Student: The target is ScpB, a subunit of the SMC-Scp complex, from a Mesoaciditogaceae bacterium; the chain may be one domain of it. The binder is a 65-residue minibinder.
Target sequence: MKMEIVAEIEALLMASHGLALSELINITQQKRSEVLEILDYLEEEYDKEFHGIELKNVAEKYSFFTKASYIDSVSKIKKRSINAITSSQMEILAIIAFNQPITLKEIEKFRGSASLNQTKELVSMGLIRRRRDKSKKGNPYVYVTTENFLKAVGISDISSLKEENIFENSEIPENVRGSIETES
Starting binder: ERTAFDLLEENERFDPDDREVLREALLEQIRRSGAKTREDIRLVTATFRFGVALYRRFYELLFRV

Structure prediction before any mutation:
């Protein structure tokens, strides 16, 4: 493994918002196997705790990311409007994506709070849209996710995300689990 | 106005391996929703699990250098 090519790849990843493997091969003029070996080396190096950044492959591109444990510090200097979704917007987006088509009243029931303004913001971002639902009495407005949502998340459809196992049933709080099993 | 995801963020950032934070956040979501029946609690829990997965995806993109 040539250390000058390691340094070149590191610099390229820092100077970009992500590079595909083919781009790294073309720029460095190295074999695919050699570039992959260097990327594995860099991933292991930046996985060490004394680094505040990490190397990941997301949507077929290698990029440097700040580690999640430093989000408080990083958030203080990041612009709020660039690719940022607030915690309230994220909650509403998750409710819509999982339960769509869904009305504003149903969203507000989930959250226990007013949600109109945040829902409008998500529409303006192009992540959700509103339509009439003629299958329900009164033809209420309902919200659904858009193709831009799928692109932003990096998935072809929502069902693939619904099947991810984030935590097992044993990780659900016992008092909640007992309520499900013991109460009607 | 405090969401279940506010609790995750306040608690040293969204750590996918921190079961106590996830449990607390789920309990808060259930309390705020007012879910009481088995079916309502199951729906809120499923929605919360999906939201965690979605949150992880967006947070990876947010932290890109």
């Amino acid at each position: 493994m040539k250390m000058e090519i390691v340094a070149e790849i590191e610099a390229l990843l820092m100077a970009s918002h992500g590079l595909a493997l083919s781009e790294l091969i073309n720029i460095t003029q190295q074999k695919r196997s050699e570039v992959l070996e260097i990327l594995d080396y860099l991933e292991e190096e930046y996985d060490k705790e004394f680094h505040g950044i990490e190397l990941k492959n997301v949507a077929e591109k290698y990029s440097f990311f700040t580690k999640a444990s430093y989000i408080d510090s990083v958030s203080k200097i990041k612009k709020r409007s660039i690719n940022a979704i607030t915690s309230s917007q994220m909650e509403i987006l998750a409710i819509i994506a999982f339960n769509q088509p869904i009305t504003l009243k149903e969203i507000e029931k989930f959250r226990g709070s007013a949600s109109l303004n945040q829902t409008k913001e998500l529409v303006s971002m192009g992540l959700i849209r509103r339509r009439r639902d003629k299958s329900k009495k009164g033809n209420p407005y309902v919200y659904v996710t858009t193709e831009n949502f799928l692109k932003a998340v990096g998935i072809s459809d929502i069902s693939s995300l619904k099947e991810e196992n984030i935590f097992e049933n044993s990780e659900i709080p016992e008092n909640v689990r007992g309520s499900i099993e013991t109460e009607s | 106005e405090r969401t279940a995801f506010d609790l995750l963020e306040e608690n040293e950032r969204f750590d996918p391996d921190d079961r106590e934070v996830l449990r607390e956040a789920l309990l808060e979501q259930i309390r705020r929703s007012g879910a009481k029946t088995r079916e309502d609690i199951r729906l809120v829990t499923a929605t919360f699990r999906f939201g965690v997965a979605l949150y992880r995806r967006f947070y990876e993109l947010l932290f890109r250098v």
What does the site look like?

Tutor: It is a mostly greasy groove with a charged and polar rim. Target residues Met90, Ala94, Phe98, Phe149, Val153 and Leu161 line the groove, while Glu91, Asn99, Arg111 and Glu164 offer charge or hydrogen bonds around it. The binder's third helix does most of the work, with Phe50, Leu54 and Phe58 facing the groove. Structures and binding effects alike are computed; plausible as they look, none has been measured.

Student: The first round makes four substitutions, P16I/T37D/R38P/A46P. Pro16 and Thr37 sit in loops, Arg38 and Ala46 in helix 3. What happens?

Tutor: Predicted affinity falls, so the starting design stays the incumbent. Arg38 lies against the target's Ile180 and hydrogen-bonds to the backbone of Glu183; Pro38 does neither. Asp37 gains no steady contact, Ile16 reaches Val58, and Pro46 still meets Phe98. Elsewhere, binder Arg32 loses its salt bridge with Glu91. Losing arginine's charge and reach may contribute, but four changes together cannot be separated.

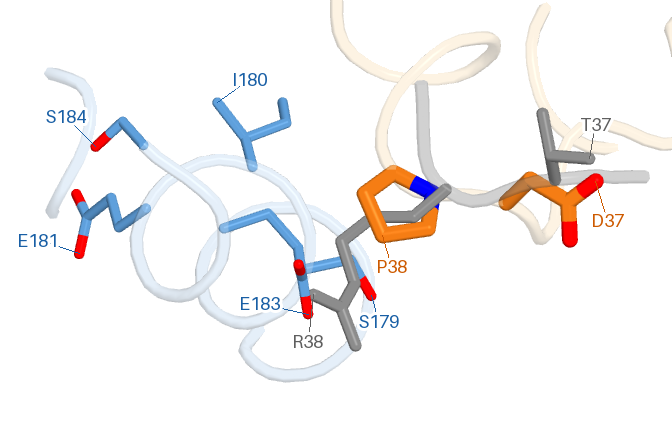
R38P and T37D near target residues Ser179, Ile180, Glu181, Glu183 and Ser184, with the old side chains gray, the new ones orange and the target's blue. These views use one predicted model apiece and draw its polar contacts as dashes; the text counts only contacts that most of the models share.

Student: Next is R56H, a single substitution on helix 3. Arg56 rests against the target's Ile166. Does histidine serve there?

Tutor: It is predicted to be tolerated, with binding about unchanged, and the incumbent keeps Arg56. His56 has no steady contact with the target, so the touch on Ile166 disappears without a visible penalty. That contact probably contributes little.

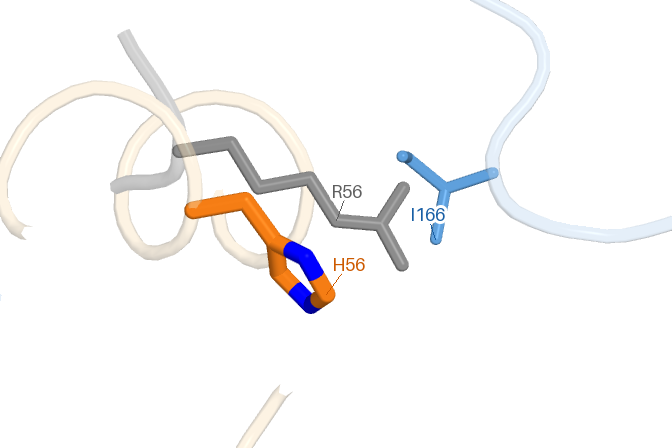
R56H beside target residue Ile166.

Student: Then F5Y, on helix 1. Phe5 touches only Glu91 of the target. What does one added hydroxyl do?

Tutor: It is predicted to be advantageous, and F5Y joins the incumbent. Tyr5 now lies across Ser87, Met90, Glu91 and Ala94. Thr3 loses its contact with Glu91, and Arg32 loses its salt bridge there, yet the balance is favorable. A ring with a polar end plausibly suits a patch that is part greasy, part polar.

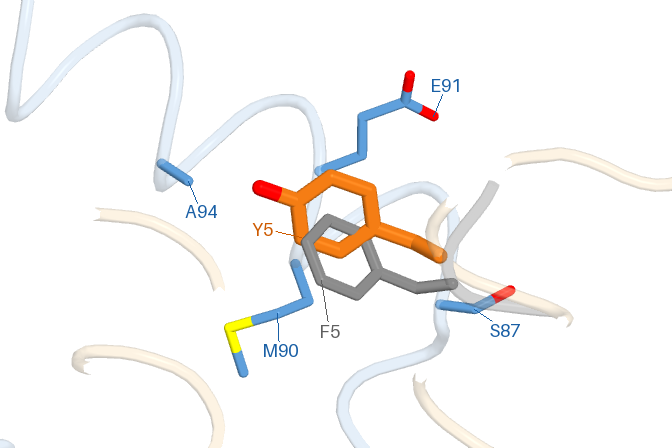
F5Y with target residues Ser87, Met90, Glu91 and Ala94.

Student: The following round combines T3L/Y5W/R49P/F63I. Thr3 is a loop residue with a slight contact to Glu91, and Tyr5 is the residue just described. On helix 3, Arg49 meets Phe167 and Asn169, while Phe63 covers Phe65, Thr66, Ala68 and Ile71. How does the set fare?

Tutor: It is a far poorer predicted binder, and the incumbent stands. The model does not settle on a reliable placement for the new complex, so there are no new contacts to interpret. The drop belongs to the set; nothing here says which substitution causes it.

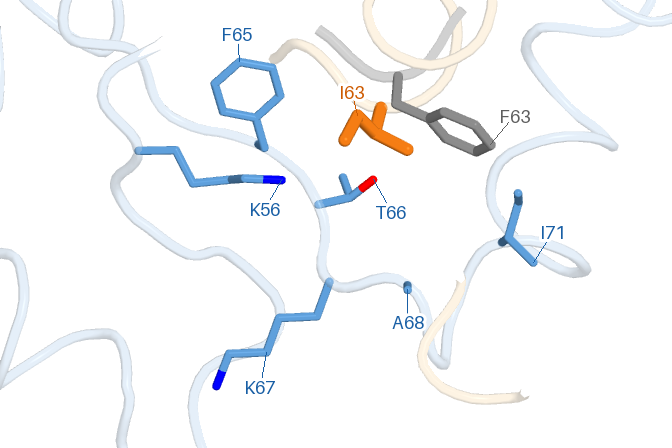
F63I near target residues Lys56, Phe65, Thr66, Lys67, Ala68 and Ile71.

Student: Now F58Y, on helix 3. Phe58 is buried among the target's Ile82, Ile85, Met90, Leu93 and Val153. Can a hydroxyl go there?

Tutor: Yes, it is predicted to boost binding, and Tyr58 enters the incumbent alongside Tyr5. The new side chain gives up Ile82 and Leu93, keeps Ile85, Met90 and Val153, and adds a hydrogen bond to the backbone of Ile85. That polar bond probably repays the lost greasy contact. Around it, Arg32 gains a hydrogen bond to Ser113, Arg57 trades Val153 for Ile155, and Arg19 loses Glu171.

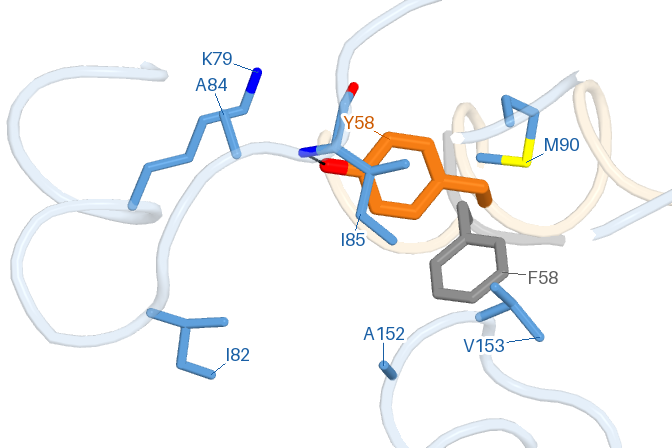
F58Y among target residues Lys79, Ile82, Ala84, Ile85, Met90, Ala152 and Val153.

Student: Another combined round: R49E/F50Y/L61F/V65W. The first three are on helix 3 and Val65 is in the end loop. Phe50 fills a pocket of Ala94, Ala97, Phe98, Ile158, Leu161 and Lys162, and Val65 meets Met14, Phe64 and Phe65. What is the result?

Tutor: The set is predicted to be severely damaging, so none of it is kept. The binder shifts on the target. Tyr50 loses Ala94 but keeps the rest of its pocket; Glu49 still meets Phe167; Phe61 swaps Val153 for Phe65 and Gly154. Trp65 is left with only a faint touch on His17, losing Val65's contacts, including a backbone hydrogen bond with Phe64. The bulk of tryptophan may be a poor fit there, though the blame cannot be divided.

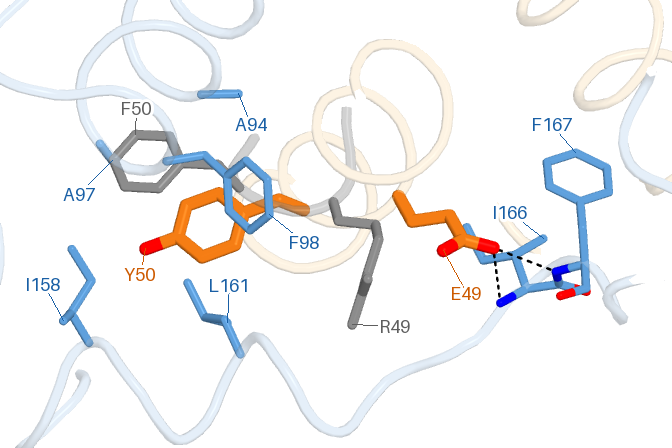
F50Y and R49E with target residues Ala94, Ala97, Phe98, Ile158, Leu161, Ile166 and Phe167.

Student: R57S stands alone. On helix 3, Arg57 forms a salt bridge with the target's Glu164 and lies along Ile155 and Leu161. Is a small polar residue enough?

Tutor: No, it is predicted to diminish binding, and Arg57 stays in the incumbent. Ser57 hydrogen-bonds to the backbone of Val153 and Gly154, but the salt bridge and both greasy contacts vanish. Serine carries no charge to pair with Glu164, a likely part of the cost. Gln29's hydrogen bond to the backbone of Phe110 goes too.

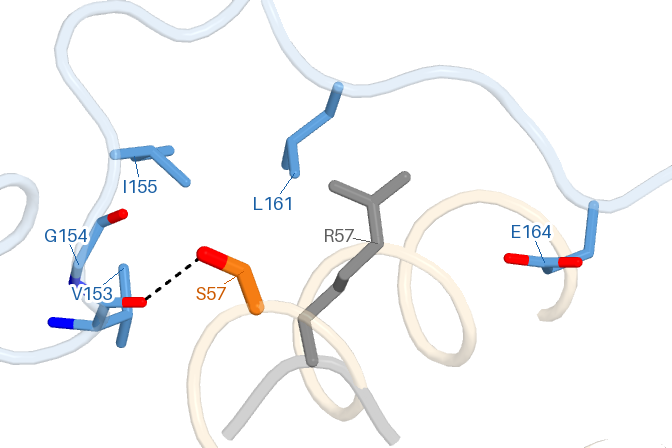
R57S near target residues Val153, Gly154, Ile155, Leu161 and Glu164.

Student: L26S moves to helix 2, where Leu26 has no steady contact with the target. Does that make it a free position?

Tutor: Apparently not: this is a poorer predicted binder, and the incumbent is unchanged. Ser26 grazes Pro173, Glu9 gains a hydrogen bond to Ser87, and Arg49 gains contact with Asn169. The interface contacts do not explain the fall.

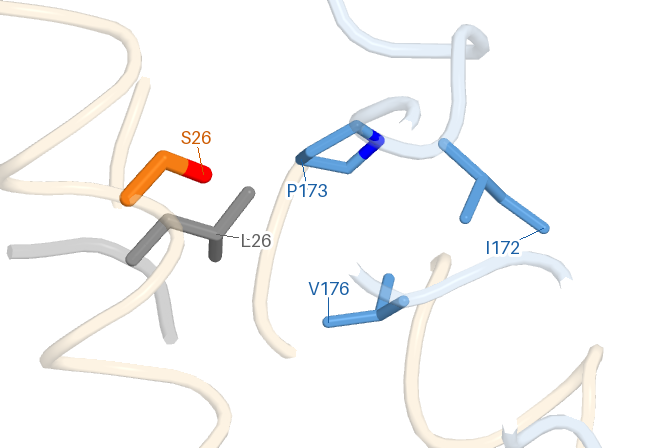
L26S near target residues Ile172, Pro173 and Val176.

Student: S33T is also on helix 2 and adds just one methyl group. Ser33 sits against the target's Phe110. Does the extra bulk matter?

Tutor: Predicted affinity falls, so Ser33 remains. Thr33 still meets Phe110, and Arg32 even regains its salt bridge with Glu91. Nothing in these contacts accounts for the loss.

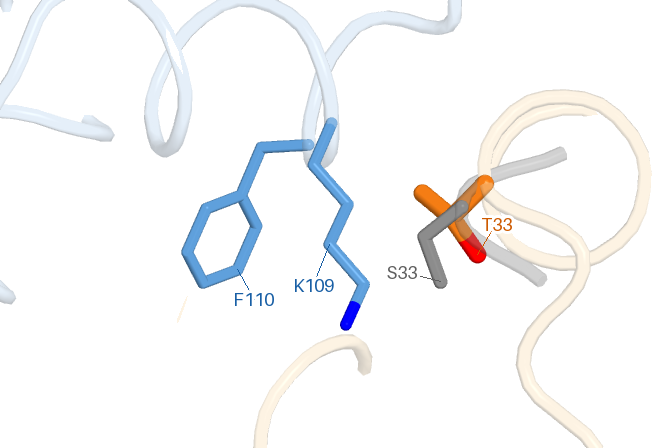
S33T beside target residues Lys109 and Phe110.

Student: R64E reverses a charge in the end loop. Arg64 lies against His17 and Phe65, and its side chain hydrogen-bonds to the backbone of His17. What does glutamate do?

Tutor: Binding is predicted to hold about level, and the incumbent keeps arginine. Glu64 retains His17 and Phe65 but loses the side-chain hydrogen bond, along with one from residue 64's own backbone to Lys78. Neither bond, nor the positive charge, seems critical here.

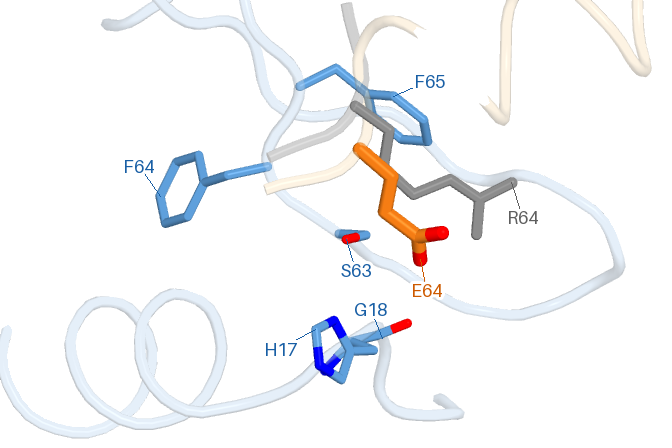
R64E with target residues His17, Gly18, Ser63, Phe64 and Phe65.

Student: A53V puts a larger greasy residue on helix 3, where Ala53 touches the target's Leu161 and Ile166. Does it fill more space?

Tutor: Not usefully, since it is predicted to be damaging and Ala53 stays. Val53 keeps Leu161 but loses Ile166, and Arg64's backbone hydrogen bond to Lys78 also disappears. The extra bulk may simply fit less well at this spot.

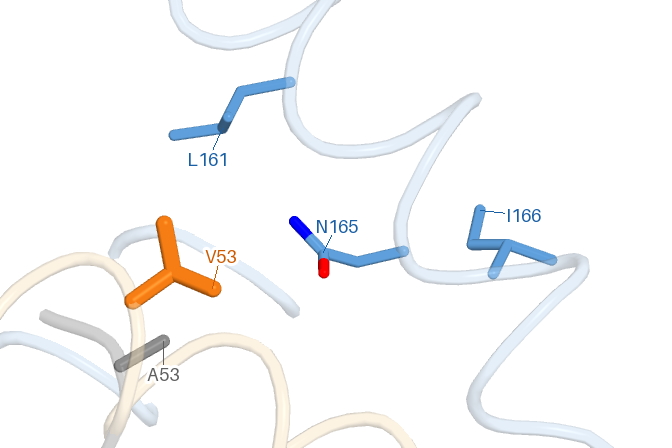
A53V beside target residues Leu161, Asn165 and Ile166.

Student: F50L returns to the pocket of Ala94, Ala97, Phe98, Ile158, Leu161 and Lys162, this time as a lone substitution. Leucine is still greasy. Is that sufficient?

Tutor: Far from it: predicted affinity falls sharply, and Phe50 is retained. Leu50 reaches only Ala97, Phe98 and Leu161. Arg49 gains a hydrogen bond to Asn165, which does not compensate. The smaller, non-aromatic side chain probably leaves the pocket underfilled.

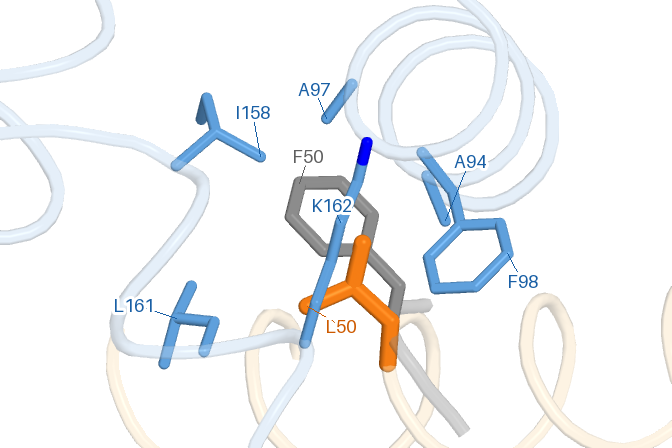
F50L in the pocket of target residues Ala94, Ala97, Phe98, Ile158, Leu161 and Lys162.

Student: Y59L is next, also on helix 3. Tyr59 makes one contact, with the target's Ile71. What if it becomes leucine?

Tutor: There is essentially no predicted change, and the incumbent holds. Leu59 has no steady contact, and Phe63 loses a backbone hydrogen bond to Thr66. The touch on Ile71 seems to carry little weight.

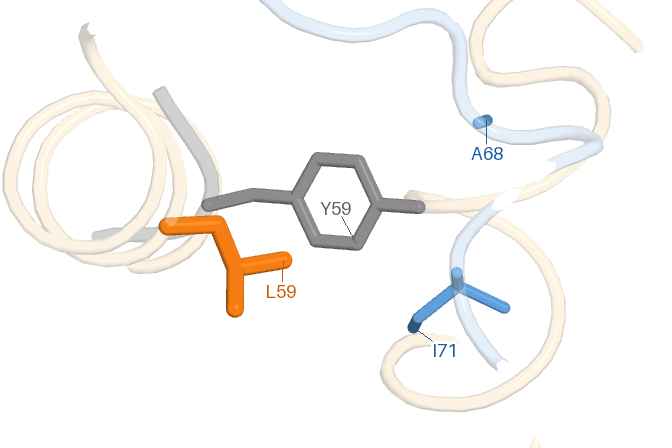
Y59L near target residues Ala68 and Ile71.

Student: T47I swaps a polar residue for a greasy one in mid-helix 3. Thr47 lies against Ile95, Phe98 and Phe110, and hydrogen-bonds to Asn99. Which matters more?

Tutor: The substitution is a poorer predicted binder, so Thr47 stays. Ile47 keeps all three greasy contacts but loses the bond to Asn99, which isoleucine's side chain cannot make. That loss is a likely contributor. Val44 also loses Phe110, while Ile41 and Arg49 pick up contacts with Ile172 and the backbone of Asn169.

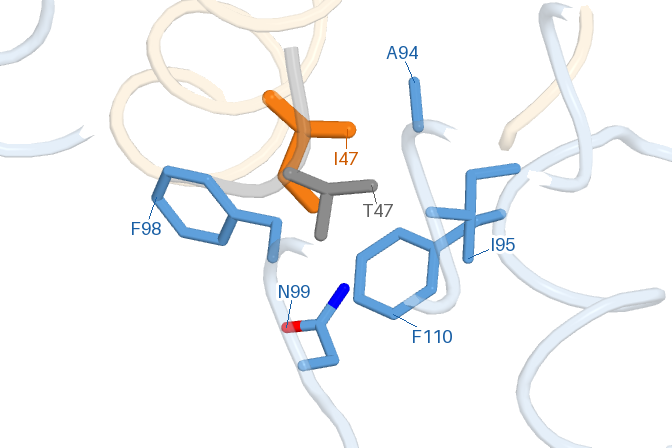
T47I with target residues Ala94, Ile95, Phe98, Asn99 and Phe110.

Student: L54W places a large aromatic ring in the groove. Leu54 already meets Met90, Ala94, Phe149, Val153 and Leu161. What does the ring bring?

Tutor: More contacts, but weaker predicted binding, and the incumbent keeps leucine. Trp54 adds Ile82, Leu93 and a hydrogen bond to the backbone of Met90, while losing Leu161. The whole binder shifts: Thr47 loses Phe98, Phe50 loses Lys162 and Ala53 loses Leu161. Tryptophan is probably too large for this part of the groove.

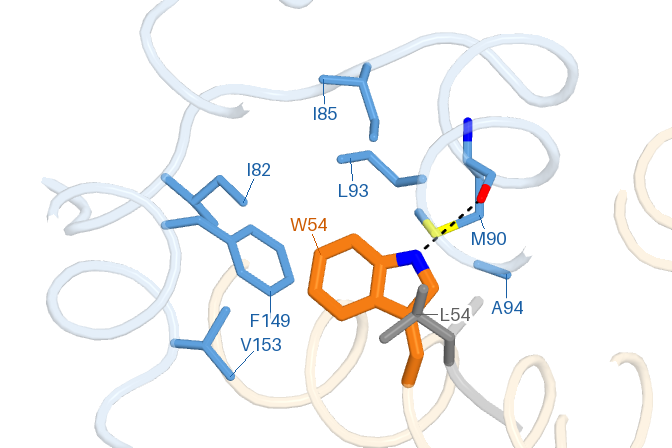
L54W among target residues Ile82, Ile85, Met90, Leu93, Ala94, Phe149 and Val153.

Student: F14A/R19Q/L43A/V52A trims three greasy side chains and removes a charge. Phe14 is on helix 1, Arg19 on helix 2, Leu43 and Val52 on helix 3. Only Leu43 has a steady target contact, with Phe110. How does the set do?

Tutor: It is a better predicted binder, and all four substitutions enter the incumbent. Gln19 hydrogen-bonds to the backbone of Ile166 and Glu168 and lies against Phe167 and Glu168. Ala43 keeps Phe110, Ala52 meets Ile166, and Ala14 touches nothing on the target. Asp40 gains a salt bridge with Lys109, though Arg32 loses its hydrogen bonds to Arg111 and Ser113. Glutamine's polar side chain may help, but the gain belongs to the set.

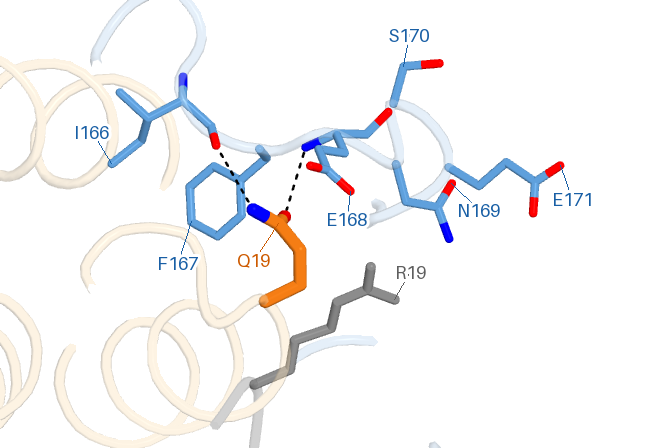
R19Q near target residues Ile166, Phe167, Glu168, Asn169, Ser170 and Glu171.

Student: So which design finishes best?

Tutor: This last incumbent, carrying F5Y, F58Y and F14A/R19Q/L43A/V52A. It is predicted to bind far better than the starting design.
Final binder: ERTAYDLLEENERADPDDQEVLREALLEQIRRSGAKTREDIRAVTATFRFGAALYRRYYELLFRV

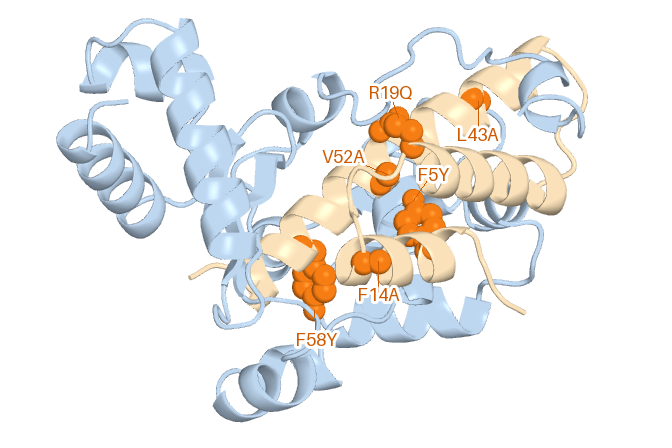
The whole final complex, target pale blue and binder pale orange, with side chains that differ from the start shown as orange spheres.

Student: What does this target want from a binder?

Tutor: The predictions favor a helix that fills the groove with well-sized greasy side chains and places polar groups where the target can answer them. Position 50 wants phenylalanine; leucine alone is costly, and tyrosine appears only in a failing set. Position 54 favors leucine over tryptophan, and position 53 alanine over valine, so extra bulk is a risk.

Tyrosine is favored over phenylalanine at 5, beside Ser87 and Glu91, and at 58, where it bonds to the backbone of Ile85. Position 57 wants arginine for Glu164, and position 47 threonine for Asn99. Keep Leu26 and Ser33 too, although the contacts do not say why.

Glutamine at 19 and alanines at 14, 43 and 52 are favored only as a group. Positions 56, 59 and 64 look tolerant of the single changes tried. Avoid the combinations containing proline at 38 and 46, or at 49, while remembering that their individual effects remain unknown.